Researcher: Which surface does this minibinder cover on its target, a DUF35 domain-containing protein from the Asgard group?

Target: MVDITNLKYYTKDYLEGIDNKIFYGAKCNKCGNVMVPAKVLCTKPGCQSADIELIELKPEGKIAAFTCIGVGTTPFVERGYSIRNPYCVAIVQLDNGEMLSGQLLGDKESKITYDENQDPLIDGKPIKVGSEVMGDYDEYMEKLEGRRHGPDERKRCRLVFRLK

Starting binder: GRRSRRLRFSFEFPYPDDDARVVEVVVDNPLVTAAVLLPSGRKVEVTLEHPEVDDEDELIRLVGDVMLAVIDALEAQQ

Backbone model:
């Protein structure tokens, strides 16, 4: 049994998977429960098995809920956020029933507009509860603070979702 | 800062009704309190712990975590 240390919320293995464009879940070999993100103990009531296997899943499902924040009177405006950069966040229910959140991106500029009924579109595609989405891996550079040696940043990925 | 940090957004949530909901979020690190007023006049409140938000990606994560917590609370009241 491999020691998967410190697997809590966003487990190290789950996050490293995303950095390598792999969407990991965990499967309990005792009861078959599938967990996202991965855990070191089965979360099914009455099980608590540590016989956990990492498995690759497809990050696809349907929007269970969403918001588009365009006029961002957010409390974080003084940190550089502005109304010029609207964004959408979705709660995605995967095929196995697990829910996770992620930014919803478009296929082009991720331009958010509204139709005549004030319903949002991203790059011209309607966003609705029930819309099918596929996960994708969005690369960015993370700044490294307090380092004495090595580069000042590293490449990371985050899981985002796009309308099918 | 120690000033009250507030985030306000609405989201589509079809259950128990179909209307978009306005969520008022108060951030007082490490606590985040979110409140939703339902059409019935009932108020749903949730509290969660969340790391301090330092950039746009963390803000997006906070919004998602709040939405999940609110959905869980609404479903628990069925």

Modeller: It covers a largely hydrophobic sheet and nearby loops. The binder's first strand runs along target F66 and T67, and its helix lies over target Y87, V89 and I91. Every structure here, and every gain, loss or tie, is computed rather than measured.

Researcher: What do the binder mutations A20R, E52P, D54N and R61E do?

Modeller: Loop residues E52 and D54 form salt bridges with target R79, while A20 and R61 have no steady partner. The variant is expected to be a stronger binder and becomes the baseline. Both bridges go, N54 grazes target G80, and binder R5 meets target E78. These contacts don't explain the gain.

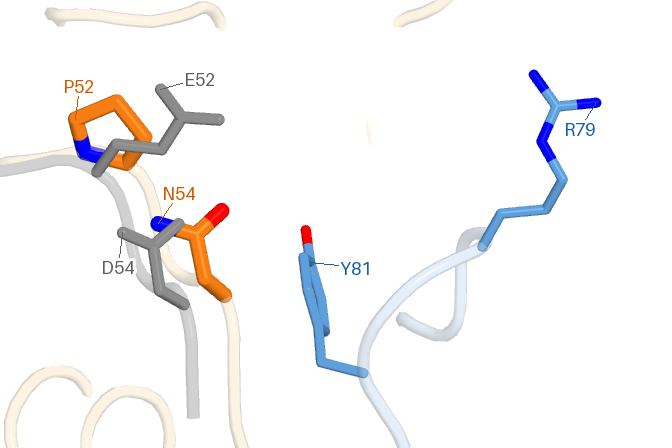
D54N and E52P near target R79 and Y81, with old side chains gray, new ones orange and target residues blue. Only one of the repeated predictions is pictured each time, with dashes for its possible hydrogen bonds; the text follows the consensus of the predictions, so the two can differ.

Researcher: And R6L, F11K, D57W and L68V?

Modeller: Strand residue F11 rests on target A65 and T67, and helix residue L68 on target I91 and M99; the others only brush the target. This set is predicted to be very harmful. No reliable pose emerges, perhaps because lysine puts charge into a hydrophobic contact and valine shortens another.

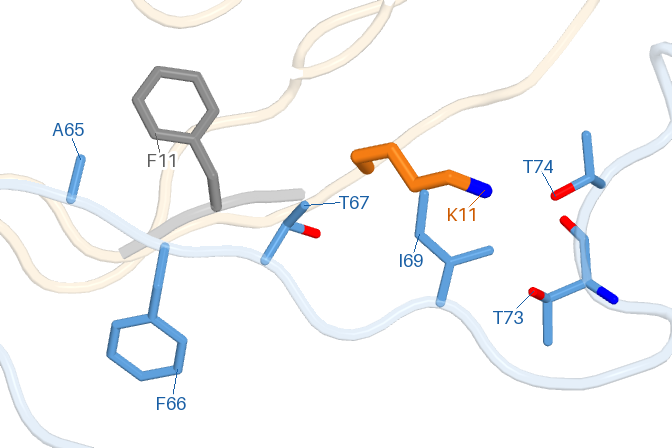
F11K laid onto the earlier pose, near target A65, T67 and I69.

Researcher: What about L7W, P14L, L59F and M67W?

Modeller: In the strand, L7 touches target T74 and P14 target V129. In the helix, L59 meets target I83, and M67 sits on the sheet around target I91. The model makes binding less likely. The pose shifts: W7 meets target T73, L14 keeps its partner, F59 reaches target F76 and Y87, and W67 moves toward target M99. The added bulk may disturb the fit.

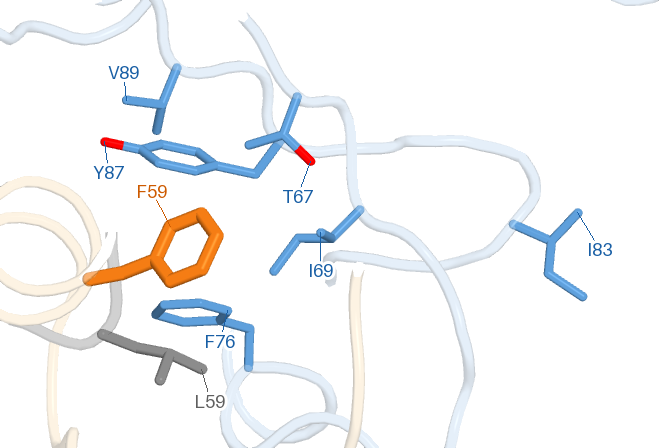
L59F among target I69, F76, I83 and Y87.

Researcher: How do A34P, N54D, L59F and L68M fare?

Modeller: A34, in the third strand, has no partner. N54 grazes target G80, L59 meets target I83, and L68 spans target I91 and M99. A much weaker binder is expected. In a shifted pose, D54 skims target T74 and P75, F59 meets target T73, F76 and Y87, and M68 loses target M99. Proline may also distort its strand.

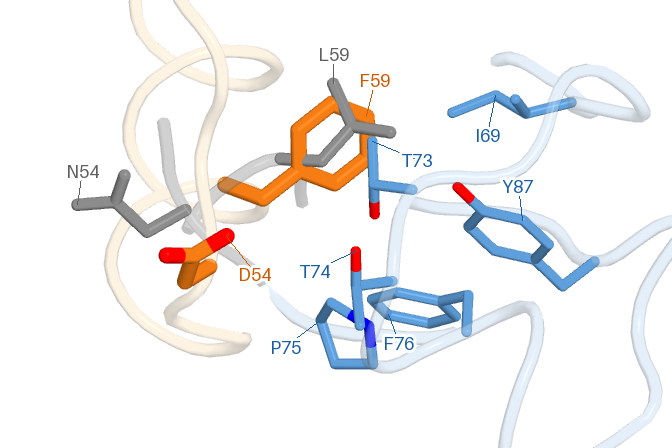
L59F and N54D near target T74, P75 and F76, with the old binder laid onto the new pose.

Researcher: What follows from F9N, E12L, D57E and V63A?

Modeller: F9 covers target T67 and I69, and E12 pairs its backbone with target F66. In the helix, D57 grazes target R158, and V63 touches target I69 and V89. Binding is far less likely, by the model. There is no dependable pose, but stripping hydrophobic bulk from binder positions 9 and 63 is a plausible cause.

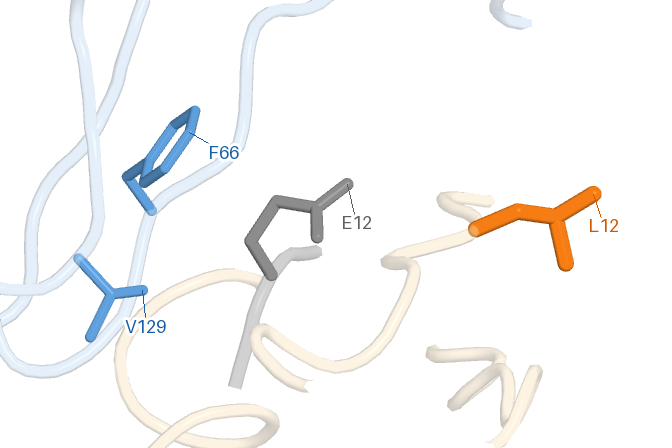
E12L laid onto the earlier pose, beside target F66 and V129.

Researcher: And P14K with Y15F?

Modeller: In the first strand, P14 leans on target V129, while Y15 has no steady contact. The pair is predicted to be helpful and is carried forward. Neither new residue holds the target, but the binder shifts: L7 meets target I69 and T73, F13 meets target M99, and E12 loses its pairing. Removing proline may free the strand, though this round cannot separate the mutations.

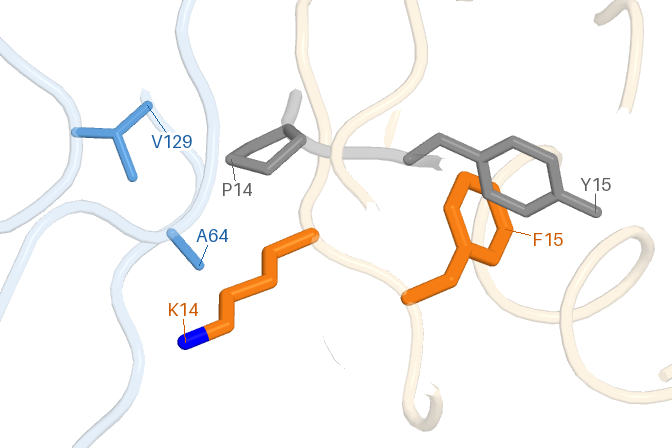
P14K and Y15F near target A64 and V129.

Researcher: What of R5M, R6K, P51F and I60M?

Modeller: From the loops, R5 touches target F76, R6 grazes target T74 and P75, and P51 meets target I4. Helix residue I60 lies against target Y87 and Q103. This variant is expected to bind more weakly. M60 adds target V89, but all three loop positions let go as the pose moves, which may outweigh that.

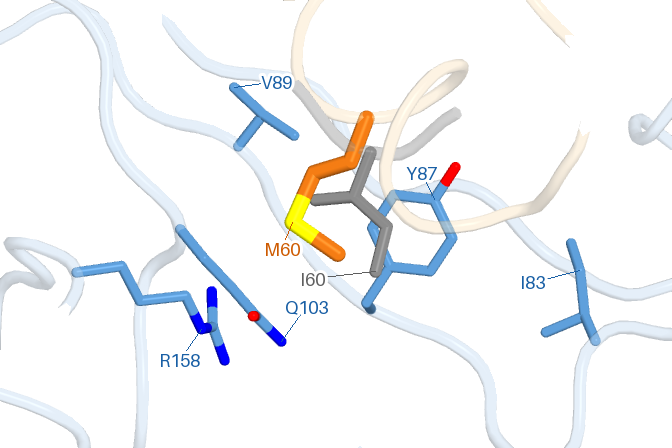
I60M among target Y87, V89 and Q103.

Researcher: How about V53I and E61M?

Modeller: Loop residue V53 touches target F76, and helix residue E61 now forms a salt bridge with target K8. The prediction is that they do considerable harm. I53 keeps its partner and adds a backbone hydrogen bond to target Y81, but M61 has no partner. The lost bridge and a displaced first strand may both contribute.

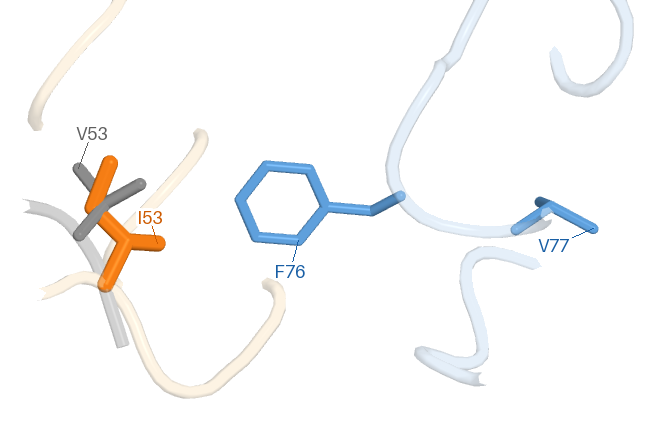
V53I beside target F76 and V77.

Researcher: And E49K alone?

Modeller: E49, in the fourth strand, touches target M1 and pairs its backbone with target V2 and I4, close to the like charge of target D3. The model finds binding much less likely. K49 only grazes target M1, and the pose shifts. Reversing the charge looks attractive, but losing the backbone pairing probably costs more.

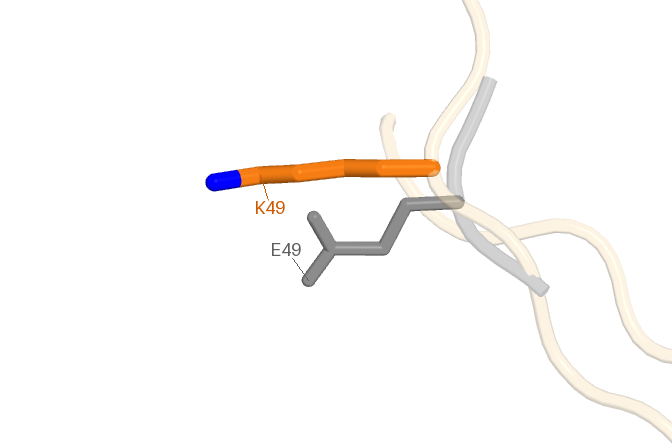
E49K with the old binder laid onto the new pose and no target residue close enough to draw.

Researcher: What happens with F11Q and L48W?

Modeller: F11 rests on target A65, and L48, in the fourth strand, on target V2 and I4. A weaker binder is expected. After a shift, Q11 hydrogen-bonds to target T67 and C68 and touches target I69, while W48 loses contact. The new polar bonds may not repay the hydrophobic packing given up.

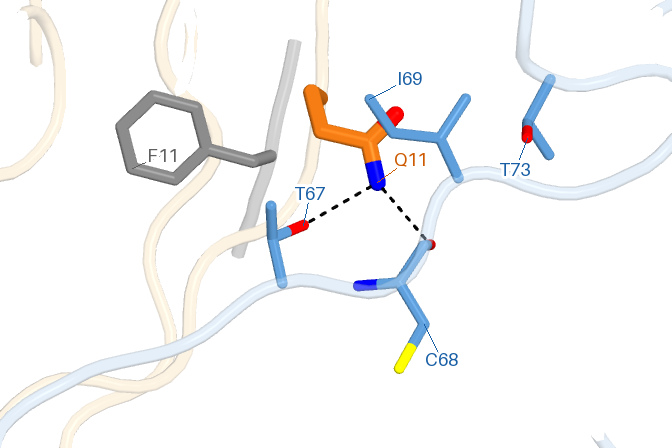
F11Q near target T67, C68 and I69, with the old binder laid onto the new pose.

Researcher: And F13M?

Modeller: F13, in the first strand, lies against target M99. By the model, the variant is more likely to bind, so it becomes the baseline. M13 merely skims target A65, F66 and T67, but binder F11 settles on target T67 and I69, and binder F9 on target P75. The flexible side chain probably lets the strand seat better.

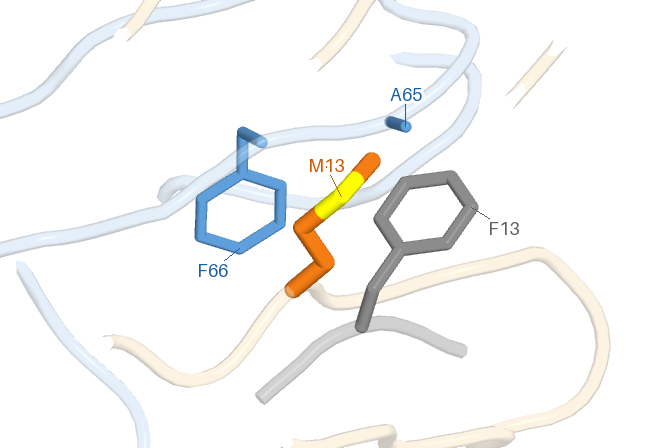
F13M near target A65 and F66, with the old binder laid onto the new pose.

Researcher: What do K14P, L59F, E61R and D65E do?

Modeller: K14 now pairs its backbone with target F66. In the helix, L59 touches target P75 and F76, E61 is free, and D65 grazes target S101. Together they are predicted to be very harmful. F59 adds target I69 and Y87, R61 stays free, and E65 skims target Y9. P14 loses the pairing, plausibly because proline has no amide hydrogen to donate.

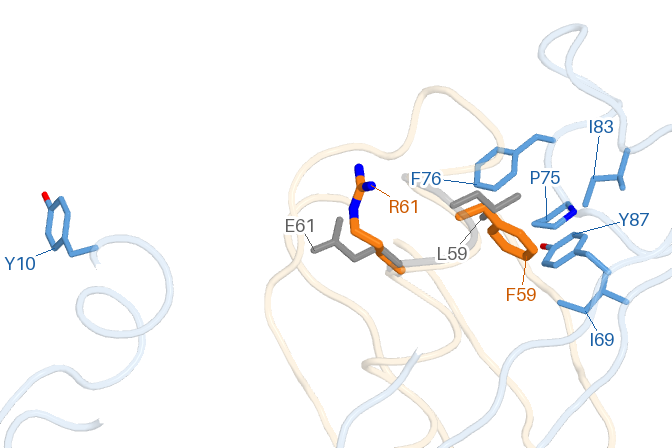
L59F and E61R with target Y10, I69, F76 and Y87.

Researcher: How does F11H fare by itself?

Modeller: F11 covers target T67 and I69. With histidine, a far weaker binder is expected. H11 still touches target I69 and hydrogen-bonds to the backbone of target C68, but the pose shifts and contacts elsewhere go. This isolated mutation suggests that the site prefers a hydrophobic ring, consistent with the lysine and glutamine rounds.

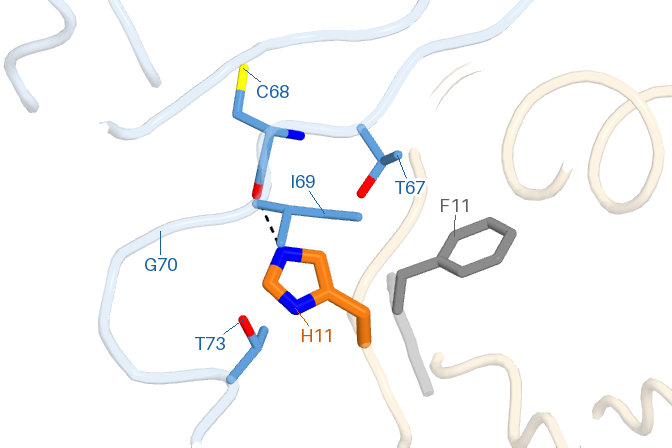
F11H beside target T67, C68 and I69.

Researcher: And K14P, F15Y, D28N and L48V?

Modeller: K14 pairs with target F66, and F15 rests on target A65; D28 and L48, in other strands, have no partner. Modelled binding becomes far less likely. P14 only brushes target A64 and V129, and the other three make no steady contact. Proline again seems to break the pairing, though it may share the blame.

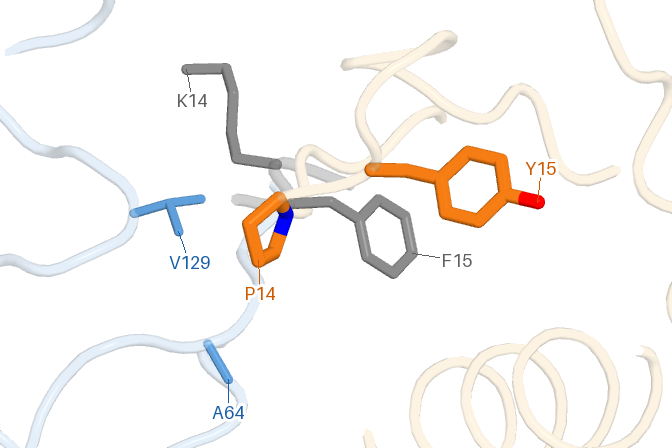
K14P and F15Y near target A64 and V129, with the old binder laid onto the new pose.

Researcher: What about D65N and D72E?

Modeller: In the helix, D65 grazes target S101, and D72 has no partner. The pair is predicted to be harmless, with no real gain, so the baseline stays. N65 keeps the same light contact and E72 remains free, suggesting that both are peripheral.

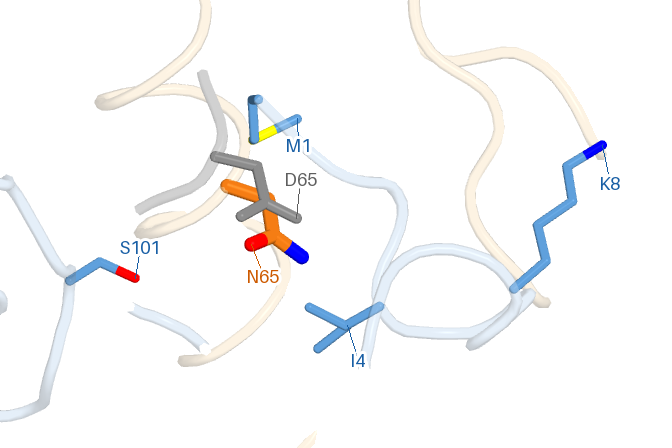
D65N near target M1, I4, K8 and S101.

Researcher: Which design comes out best?

Modeller: The one carrying F13M, P14K, Y15F, A20R, E52P, D54N and R61E. It has a confidently modelled interface and is expected to be a much stronger binder than the start.

Final binder: GRRSRRLRFSFEMKFPDDDRRVVEVVVDNPLVTAAVLLPSGRKVEVTLEHPPVNDEDELIELVGDVMLAVIDALEAQQ

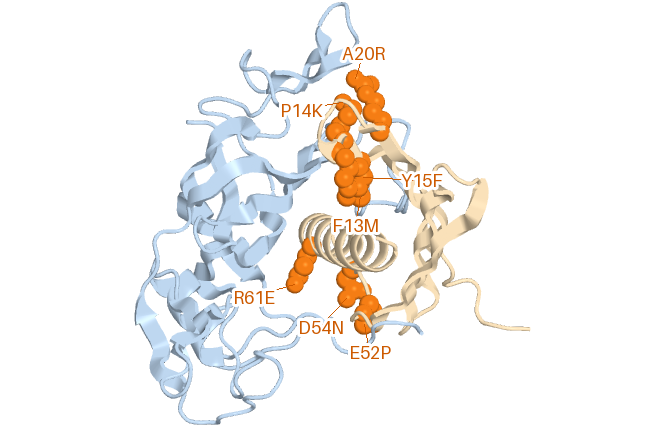
The final complex, with the target pale blue, the binder pale orange and the changed side chains as orange spheres.

Researcher: So what does this target want from a binder?

Modeller: The predictions favor a strand paired with target F66, through a residue at binder position 14 that can donate a backbone hydrogen bond. Hydrophobic rings flank it: binder F9 on target P75, F11 on target T67 and I69, and F15 on target A65. The case for F11 is the most direct. At binder position 13, methionine is preferred to phenylalanine.

They also favor nonaromatic hydrophobic side chains along the binder's helix, at L59, I60, V63, M67, L68 and I71, though none is tested alone. Binder R20 and D57 add salt bridges to target D119 and R158, respectively.

In the binder, they argue against polar residues at 11 and lysine at 49 and, less certainly because other mutations come along, against proline at 14 and phenylalanine at 59.